Mutations in a two-helix minibinder against a bacterial nucleotidyltransferase domain

The target is a nucleotidyltransferase domain-containing protein from Bacteria.

Target sequence: MVENQTGQPDQAEPRRYDALAAAEHIPEMVDRIVAAFDPAKIILFGSHARGDAHRWSDVDLLVVFDEAVDIREMTVAIRRVLRDIPAPKDIVVTDTAHLAEHGREIGTVFRPALRTGRVLYERT
Starting binder, 63 residues: SLEEIFDEIDLELSYIRKKLRTRYEAAVARGSAESRAEIPTLEAQLEVVMRLSSLLIRASQAQ

Predicted complex (target, then binder):
Amino acid sequence: MVENQTGQPDQAEPRRYDALAAAEHIPEMVDRIVAAFDPAKIILFGSHARGDAHRWSDVDLLVVFDEAVDIREMTVAIRRVLRDIPAPKDIVVTDTAHLAEHGREIGTVFRPALRTGRVLYERT
Amino acid sequence: SLEEIFDEIDLELSYIRKKLRTRYEAAVARGSAESRAEIPTLEAQLEVVMRLSSLLIRASQAQ
Repeated sequence: MVENQTGQPDQAEPRRYDALAAAEHIPEMVDRIVAAFDPAKIILFGSHARGDAHRWSDVDLLVVFDEAVDIREMTVAIRRVLRDIPAPKDIVVTDTAHLAEHGREIGTVFRPALRTGRVLYERT
Repeated sequence: SLEEIFDEIDLELSYIRKKLRTRYEAAVARGSAESRAEIPTLEAQLEVVMRLSSLLIRASQAQ
């Protein structure tokens, strides 16, 4: 459990995040998203999925729902439940129909997510 | 509401971070002297964004 601190003086040291430490938080991110929103699937993509994360990398998650959702509102809601996890996050929301229709389009995040991503959660 | 303001700031910071990270990655991949000269500035900007993100978390928890 990540403990939130209030009122404590913050150190000026900057490197609270590094790519390996960020990866340690991925299971908790998945658990919170599943518990709060019940998605159909969560796919890790980007540098963490490829194994070439660097100190500035985000944890890139594609969150797939059964039905169309308000993309902006759902993104905000997911980011809110993850806010206190000390790892930079890139949350992309889609649904099964949209992914089936557009998942192979060059220049979108969906194509690399489907090609080199790692499925972290899938509802059976 | 105040939570909606925090959400908006969070989204803006995430957007800025993504742009800076993309430029950083491109500079590293290109590897030219010109590209290498950009890297210290990009890293300093990324540090500021990370500090602002940390402040946002603390501000939201102070509620």

All structures and effects described here are computed from modelled interfaces; none has been measured by experiment.

1. The first candidate carries two helix 1 mutations, D7R and E25K, and is compared with the starting binder as the reference. Its predicted affinity is far lower, so neither mutation is kept. In the reference, binder D7 forms salt bridges with target R80 and R83 and lies against V76, while binder E25 hydrogen-bonds to target H54. In the candidate, neither new side chain can be placed reliably. A likely reason is charge: R7 would bring a positive side chain to a patch of target arginines.

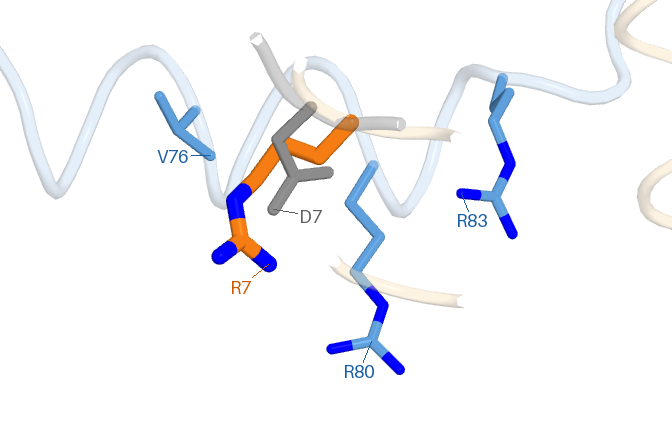
D7R in close-up, with the old side chain in gray, the new one in orange, and target residues V76, R80 and R83 in blue. Here and below, any dashes link polar atoms that lie close in one sampled model; the discussion ignores those that don't recur across predictions.

2. M50F and S60E, both in helix 2, make up this candidate. Predicted affinity is higher, and both mutations are carried forward in the new reference. Binder M50 touches only target Y17, whereas F50 reaches Y17, W56 and P88. Near the end of the helix, S60 rests against target R83, and E60 forms a salt bridge with it. The added aromatic surface and the new charge pairing could each contribute, but the two mutations arrive together and their shares cannot be separated.

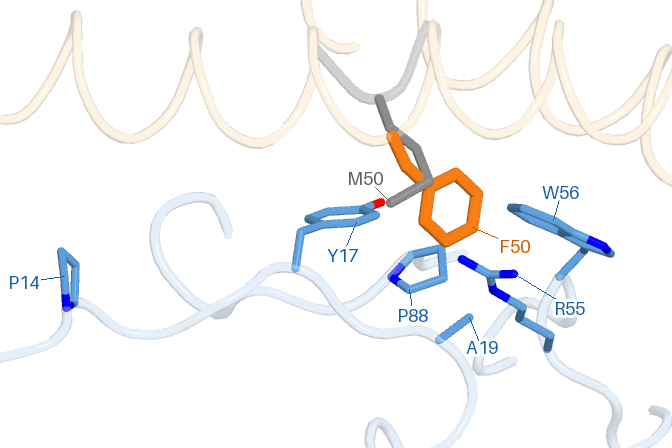
M50F in close-up, with target residues P14, Y17, A19, R55, W56 and P88.

3. Here the mutations are D7E in helix 1 and E60Y in helix 2. Predicted affinity is lower, and the reference keeps D7 and E60. The longer acid E7 retains the salt bridge with target R80 but loses the one with R83 and the contact with V76. Y60 lies against target R83 and D84 without the salt bridge that E60 makes. Binder E3 now pairs with R83, which does not appear to compensate. The likeliest reason is weaker charge pairing with R83 from these two positions.

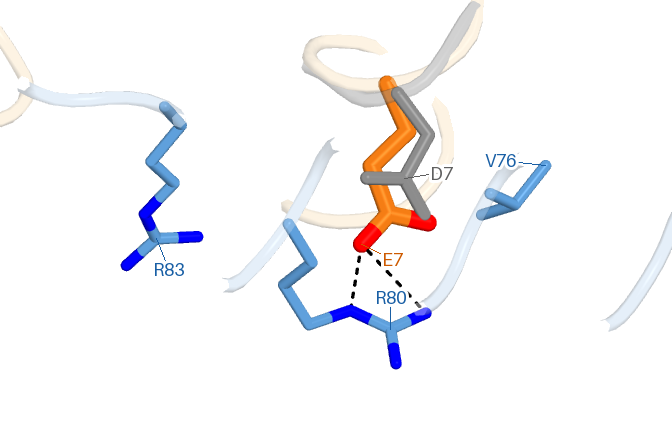
D7E in close-up, with target residues V76, R80 and R83.

4. This candidate combines F6W in helix 1 with E47Y in helix 2. Its predicted affinity is lower than that of the reference, which stays unchanged. Binder F6 has only a slight contact with target R83, and W6 has no more. Binder E47 forms a salt bridge with target R55 and lies against W56; Y47 gives up both and instead hydrogen-bonds to target E13. Binder R21 gains salt bridges with target D60 and D90 but leaves H54 and W56. Losing the charge pair and the W56 contact at position 47 may explain part of the drop.

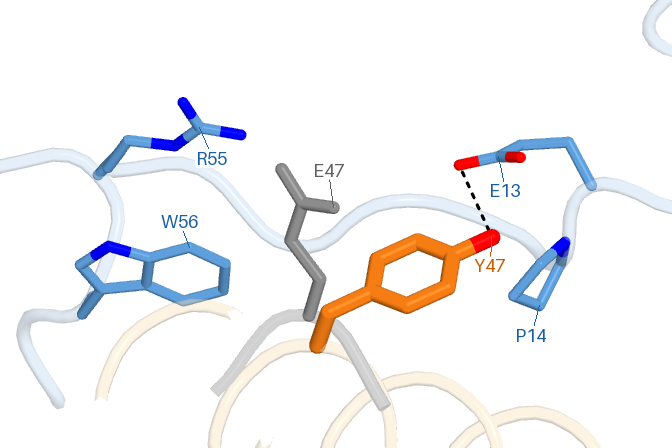
E47Y in close-up, with target residues E13, P14, R55 and W56.

5. L11F in helix 1 is paired with Q61Y near the end of helix 2. Predicted affinity is lower, and neither mutation is retained. Both original side chains sit at the edge of the interface: binder L11 lightly touches target R72, V76 and R79, and Q61 lightly touches D84. Their larger aromatic replacements hold no lasting contact with the target. Binder R21 also loses its contact with target H54. The added bulk probably does not fit well at one or both positions.

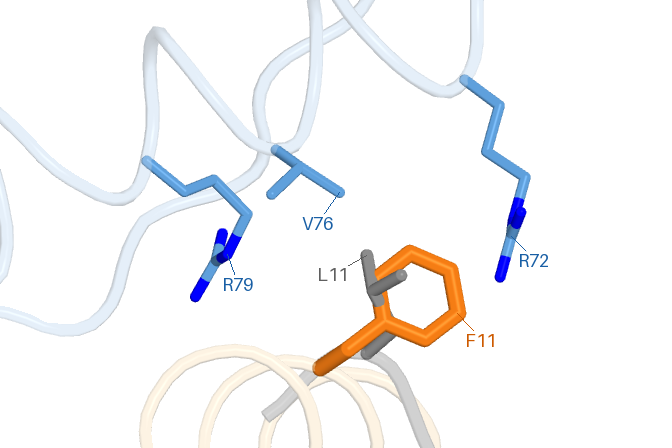
L11F in close-up, with target residues R72, V76 and R79.

6. The mutations are E43D and F50D, both in helix 2. Predicted affinity is about the same, so the reference remains in place. Binder D43 still lies against target W56 and adds a hydrogen bond to it. D50 loses F50's contacts with target Y17 and P88, keeping only a slight one with W56. Meanwhile, the side chain of binder R17 moves its hydrogen bond from the backbone of target K89 to that of W56. The gains around W56 may offset the aromatic contacts lost at position 50, though the contacts alone do not prove it.

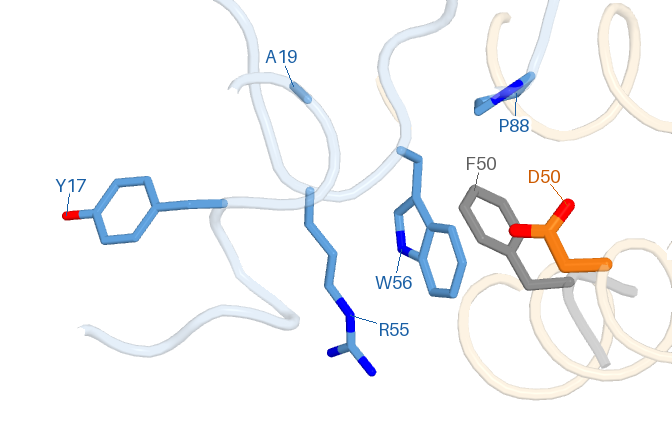
F50D in close-up, with target residues Y17, A19, R55, W56 and P88.

7. Two hydrophobic residues of helix 2 are replaced by polar ones, L46H and I57N. Predicted affinity is far lower, and the reference retains L46 and I57. H46 still lies against target W56, as L46 does. I57 touches target Y17, D84 and P86, but N57 touches only D84. Binder R21 also moves away from target H54, W56 and S57, towards D58 and D60. Polar side chains probably suit these largely nonpolar contacts poorly, although the candidate cannot show which mutation matters more.

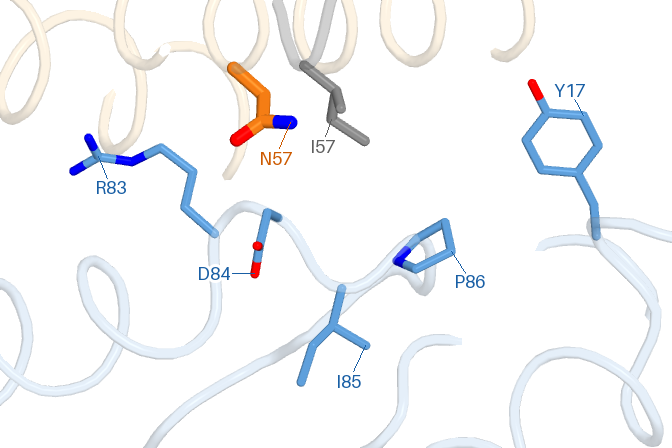
I57N in close-up, with target residues Y17, R83, D84, I85 and P86.

8. D10N and R17N each turn a charged residue of helix 1 into asparagine. Predicted affinity is far lower, and both original residues stay. Binder D10 pairs with target R79 and lies against R83. Binder R17 forms a salt bridge with target D58, touches P88 and hydrogen-bonds to the backbone of K89, despite sitting near the like charge of R79. Neither asparagine can be placed with confidence. Since asparagine is neutral, it cannot replace either salt bridge, which is the probable cause.

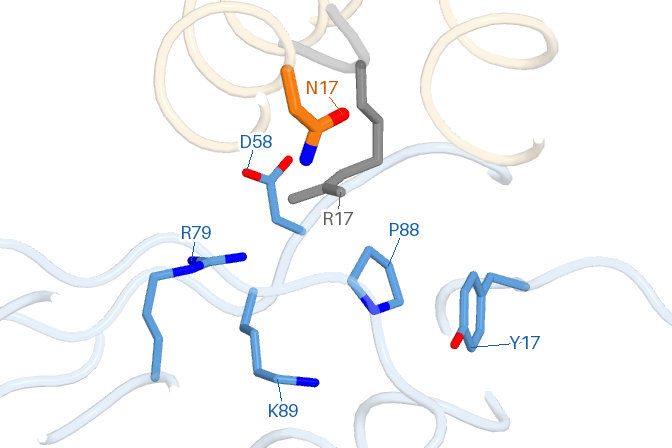
R17N in close-up, with target residues Y17, D58, R79, P88 and K89.

9. D7E in helix 1 appears here with E43Q in helix 2. The candidate's predicted affinity is lower, leaving the reference as it was. This time E7 keeps both the contact with target V76 and the salt bridge with R80, but the one with R83 is again missing. Q43 lies against target W56 just as E43 does, while binder R21 loses H54. The missing R83 pairing suggests that the extra length of glutamate serves this spot less well than aspartate, even though the charge is the same.

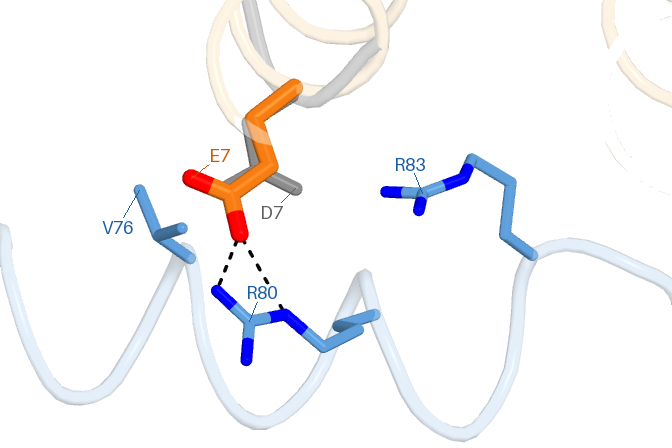
D7E in close-up, with target residues V76, R80 and R83.

10. F6W in helix 1 and I57A in helix 2 form this candidate. Predicted affinity is lower, and the reference keeps F6 and I57. At position 6, tryptophan touches target R83 as slightly as phenylalanine does. At position 57, isoleucine contacts target Y17, D84 and P86, whereas the much smaller alanine reaches only R83. Binder D10 also loses its contact with R83, and R21 loses those with H54 and S57. The lost hydrophobic surface at position 57 is a reasonable explanation for some of the decline.

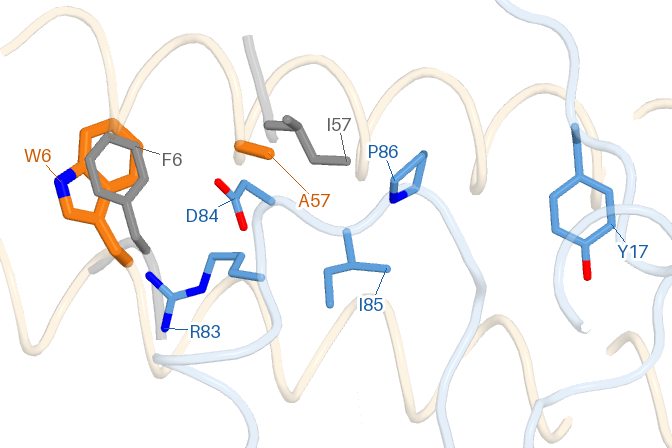
I57A and F6W in close-up, with target residues Y17, R83, D84, I85 and P86.

11. Y24F in helix 1 is combined with E47W in helix 2. Predicted affinity is essentially unchanged, and the reference stands. F24 lies against target H54 and W56 exactly as Y24 does. W47 keeps the contact with W56 but gives up E47's salt bridge with target R55. Elsewhere, binder E43 gains a hydrogen bond to W56, and S53 loses its contact with Y17. Tryptophan's large aromatic surface may make up for the lost charge pair at position 47.

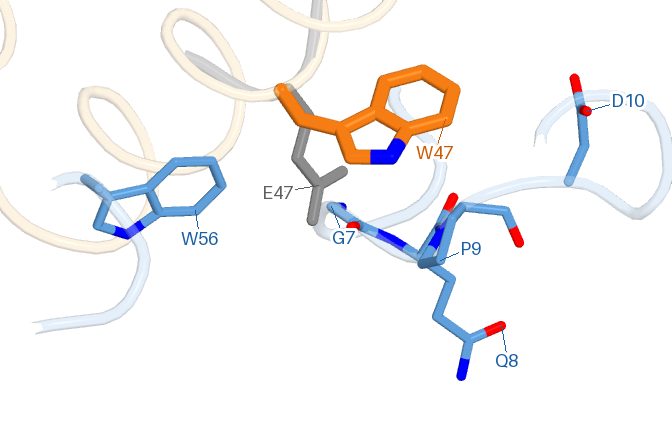
E47W in close-up, with target residues G7, Q8, P9, D10 and W56 and the old binder laid onto the new pose.

12. Both mutations here are in helix 1: E3R near its start and Y24L further along. Predicted affinity is about equal to that of the reference, which is retained. Binder E3 lies against target R80 and forms a salt bridge with it; R3 keeps the contact but, having the same charge as R80, loses the salt bridge. L24 still touches target W56 but no longer H54. Binder E47 gains a salt bridge with target R16, which may help balance these losses.

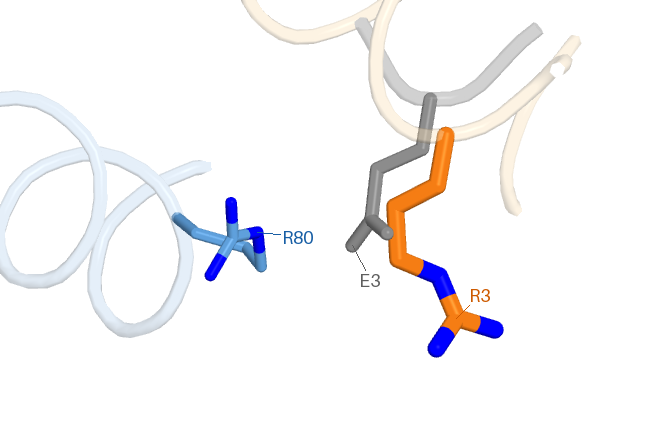
E3R in close-up, with target residue R80.

13. K18L in helix 1 and E47V in helix 2 each replace a charged residue with a hydrophobic one. Predicted affinity is lower, so K18 and E47 stay in the reference. Binder K18 forms a salt bridge with target D90, while L18 has only a faint contact there. V47 still lies against target W56 but cannot pair with R55 as E47 does. Binder R21 gains a salt bridge with D60 and loses its contact with H54. Two lost charge pairs offer a plausible account of the result.

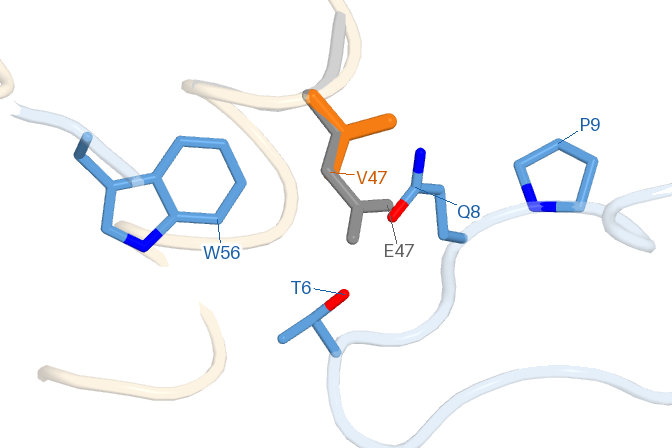
E47V in close-up, with target residues T6, Q8, P9 and W56 and the old binder laid onto the new pose.

14. The candidate has F6W and R17M, both in helix 1. Its predicted affinity is lower, and neither mutation enters the reference. W6 again does little more than graze target R83. M17 lies against target Y17 and P88, but it gives up the salt bridge with D58 and the hydrogen bond to the backbone of K89 that binder R17 makes. It also removes the like charge near R79, without an overall gain. Methionine's hydrophobic contacts probably do not repay the lost polar ones.

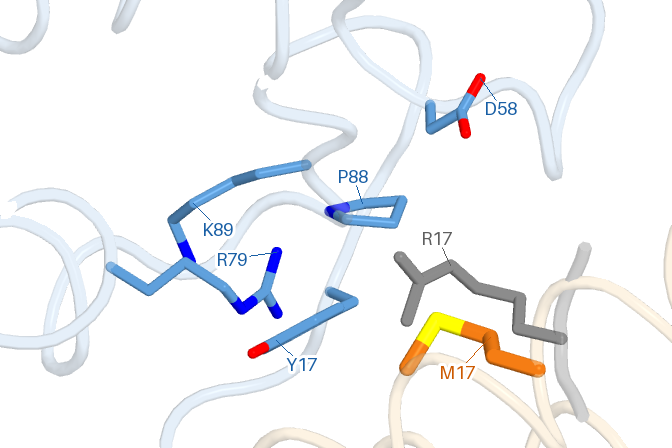
R17M in close-up, with target residues Y17, D58, R79, P88 and K89.

15. E43L and E60Q remove two negative charges from helix 2. Predicted affinity is lower, and the reference keeps both glutamates. L43 lies against target W56, as E43 does. Q60 stays beside target R83 and hydrogen-bonds to it, but the salt bridge made by E60 is gone. Binder E3 turns from R80 to pair with R83, and D10 loses its contact with R83. Neutral glutamine is probably a weaker partner for an arginine than charged glutamate.

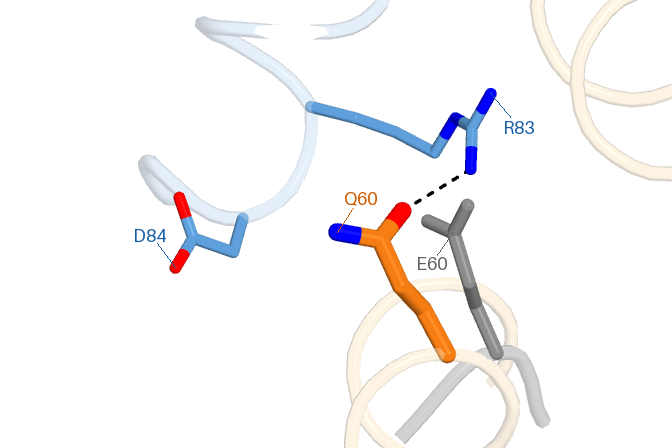
E60Q in close-up, with target residues R83 and D84.

16. E25K in helix 1 is tested with Q61H near the end of helix 2. Predicted affinity is lower, and the reference is not replaced. Binder E25 hydrogen-bonds to target H54 and lies against it, while K25 keeps only a passing contact. At position 61, both glutamine and histidine touch target D84 only lightly. Binder R21 also leaves H54, and E47 gains a salt bridge with target R16. Weaker engagement of H54 is the clearest likely reason.

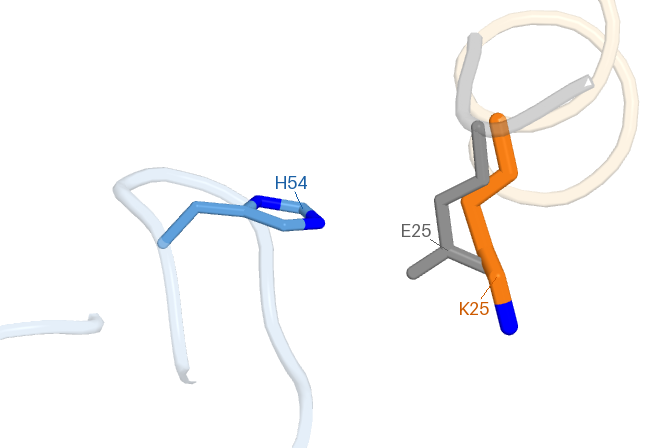
E25K in close-up, with target residue H54.

17. F50W and S53W place two tryptophans in helix 2. Predicted affinity is lower, and F50 and S53 remain. W50 still lies against target Y17 and P88 and adds P86 and A87, but it loses W56. W53 exchanges a contact with Y17 for contacts with A87 and P88. Binder R21 moves off H54 and W56, and R17 loses its hydrogen bond to the backbone of K89. The extra bulk may shift the helices enough to disturb these neighbors.

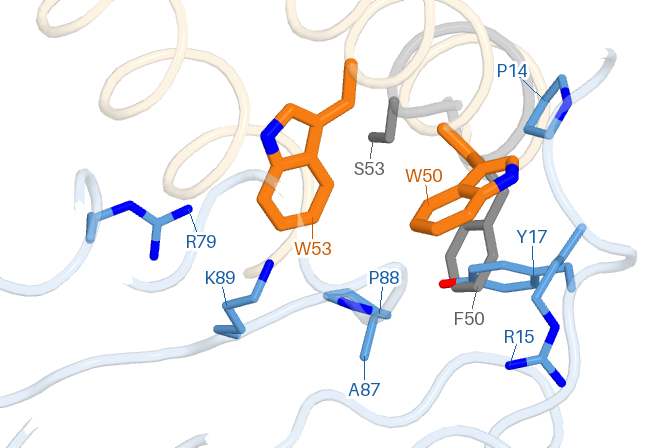
F50W and S53W in close-up, with target residues P14, R15, Y17, R79, A87, P88 and K89.

18. E3Q and K18R are both in helix 1. Predicted affinity is higher, and the candidate becomes the new reference with both mutations. Q3 gives up E3's salt bridge with target R80 and only grazes R80 and R83. R18 keeps the contact and salt bridge that K18 makes with target D90. Elsewhere, binder D10 gains a salt bridge with R83, E12 gains one with R72, and L11 now lies against R72, though contacts by R17, S53 and I57 are lost. The new acid–arginine pairs may account for the gain, but the contributions of the two mutations cannot be told apart.

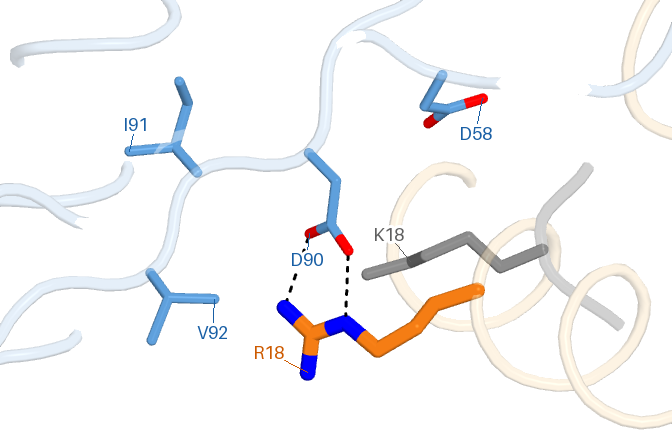
K18R in close-up, with target residues D58, D90, I91 and V92.

19. This candidate joins Y24W in helix 1 to S53F in helix 2. Predicted affinity is lower, and the reference keeps Y24 and S53. W24 touches target H54 and W56, the same pair that Y24 touches. S53 has no lasting target contact in this reference, and F53 makes only a slight one with R79. Binder R17 regains a contact with P88. These contacts do not explain the drop.

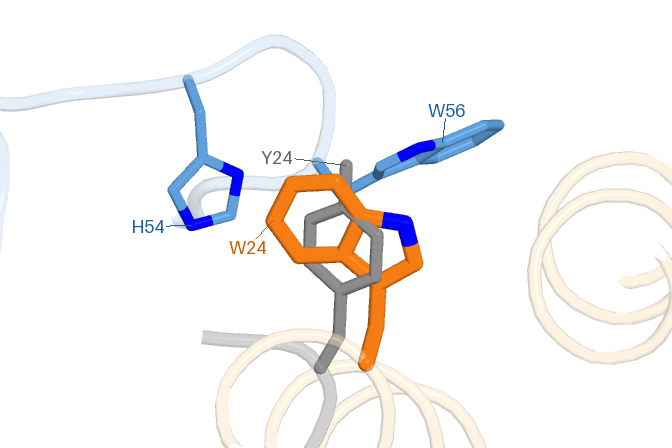
Y24W in close-up, with target residues H54 and W56.

The best design overall is the candidate from trial 18. It differs from the starting binder by E3Q, K18R, M50F and S60E, and its predicted affinity is higher than the starting binder's.

Final binder: SLQEIFDEIDLELSYIRRKLRTRYEAAVARGSAESRAEIPTLEAQLEVVFRLSSLLIRAEQAQ

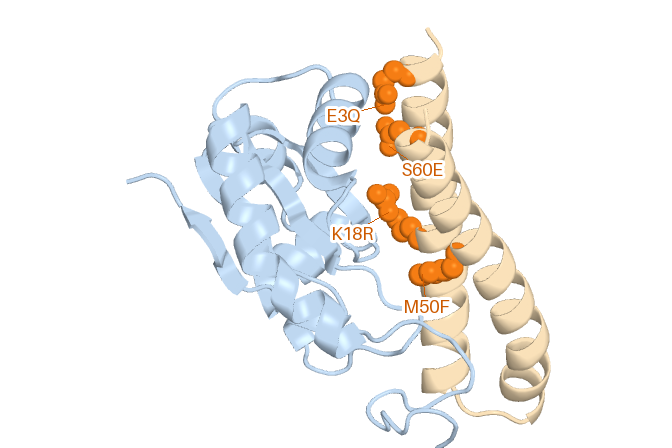
The whole final complex, with the target in pale blue, the binder in pale orange, and the side chains that differ from the start as orange spheres.

What this target wants from a binder, according to the predictions, is first of all matched charge. Its helices present arginines R72, R79, R80 and R83, and the final binder meets them with D7, D10, E12 and E60. The predictions favor aspartate over glutamate at position 7, and glutamate over serine, tyrosine or glutamine at position 60. Position 3 is more forgiving: arginine there leaves predicted affinity about the same, and glutamine is part of the best design.

The target's acids D58, D60 and D90 call for positive side chains. In the final binder, R17, R18 and R21 supply them. Both replacements of R17 come with losses, and position 18 appears to need a positive charge, with arginine in the best design. R21 is never mutated, so its importance is inferred only from its contacts.

Around target H54 and W56, the predictions favor E25 over lysine. Position 24 accepts phenylalanine or leucine with little change, while tryptophan appears in a weaker candidate. Position 47 seems to accept tryptophan, but not tyrosine or valine. In helix 2, L46 and I57 are best left hydrophobic, and I57 larger than alanine. Phenylalanine at position 50 belongs to the best design, yet aspartate costs little there, so an aromatic is helpful at most, not essential.

The predictions advise against reversing or removing charge opposite the arginines and acids, and against adding aromatic bulk at positions 11, 53 and 61. F6W also brings no visible benefit. Because every candidate carries two mutations, each of these lessons about a single position remains tentative.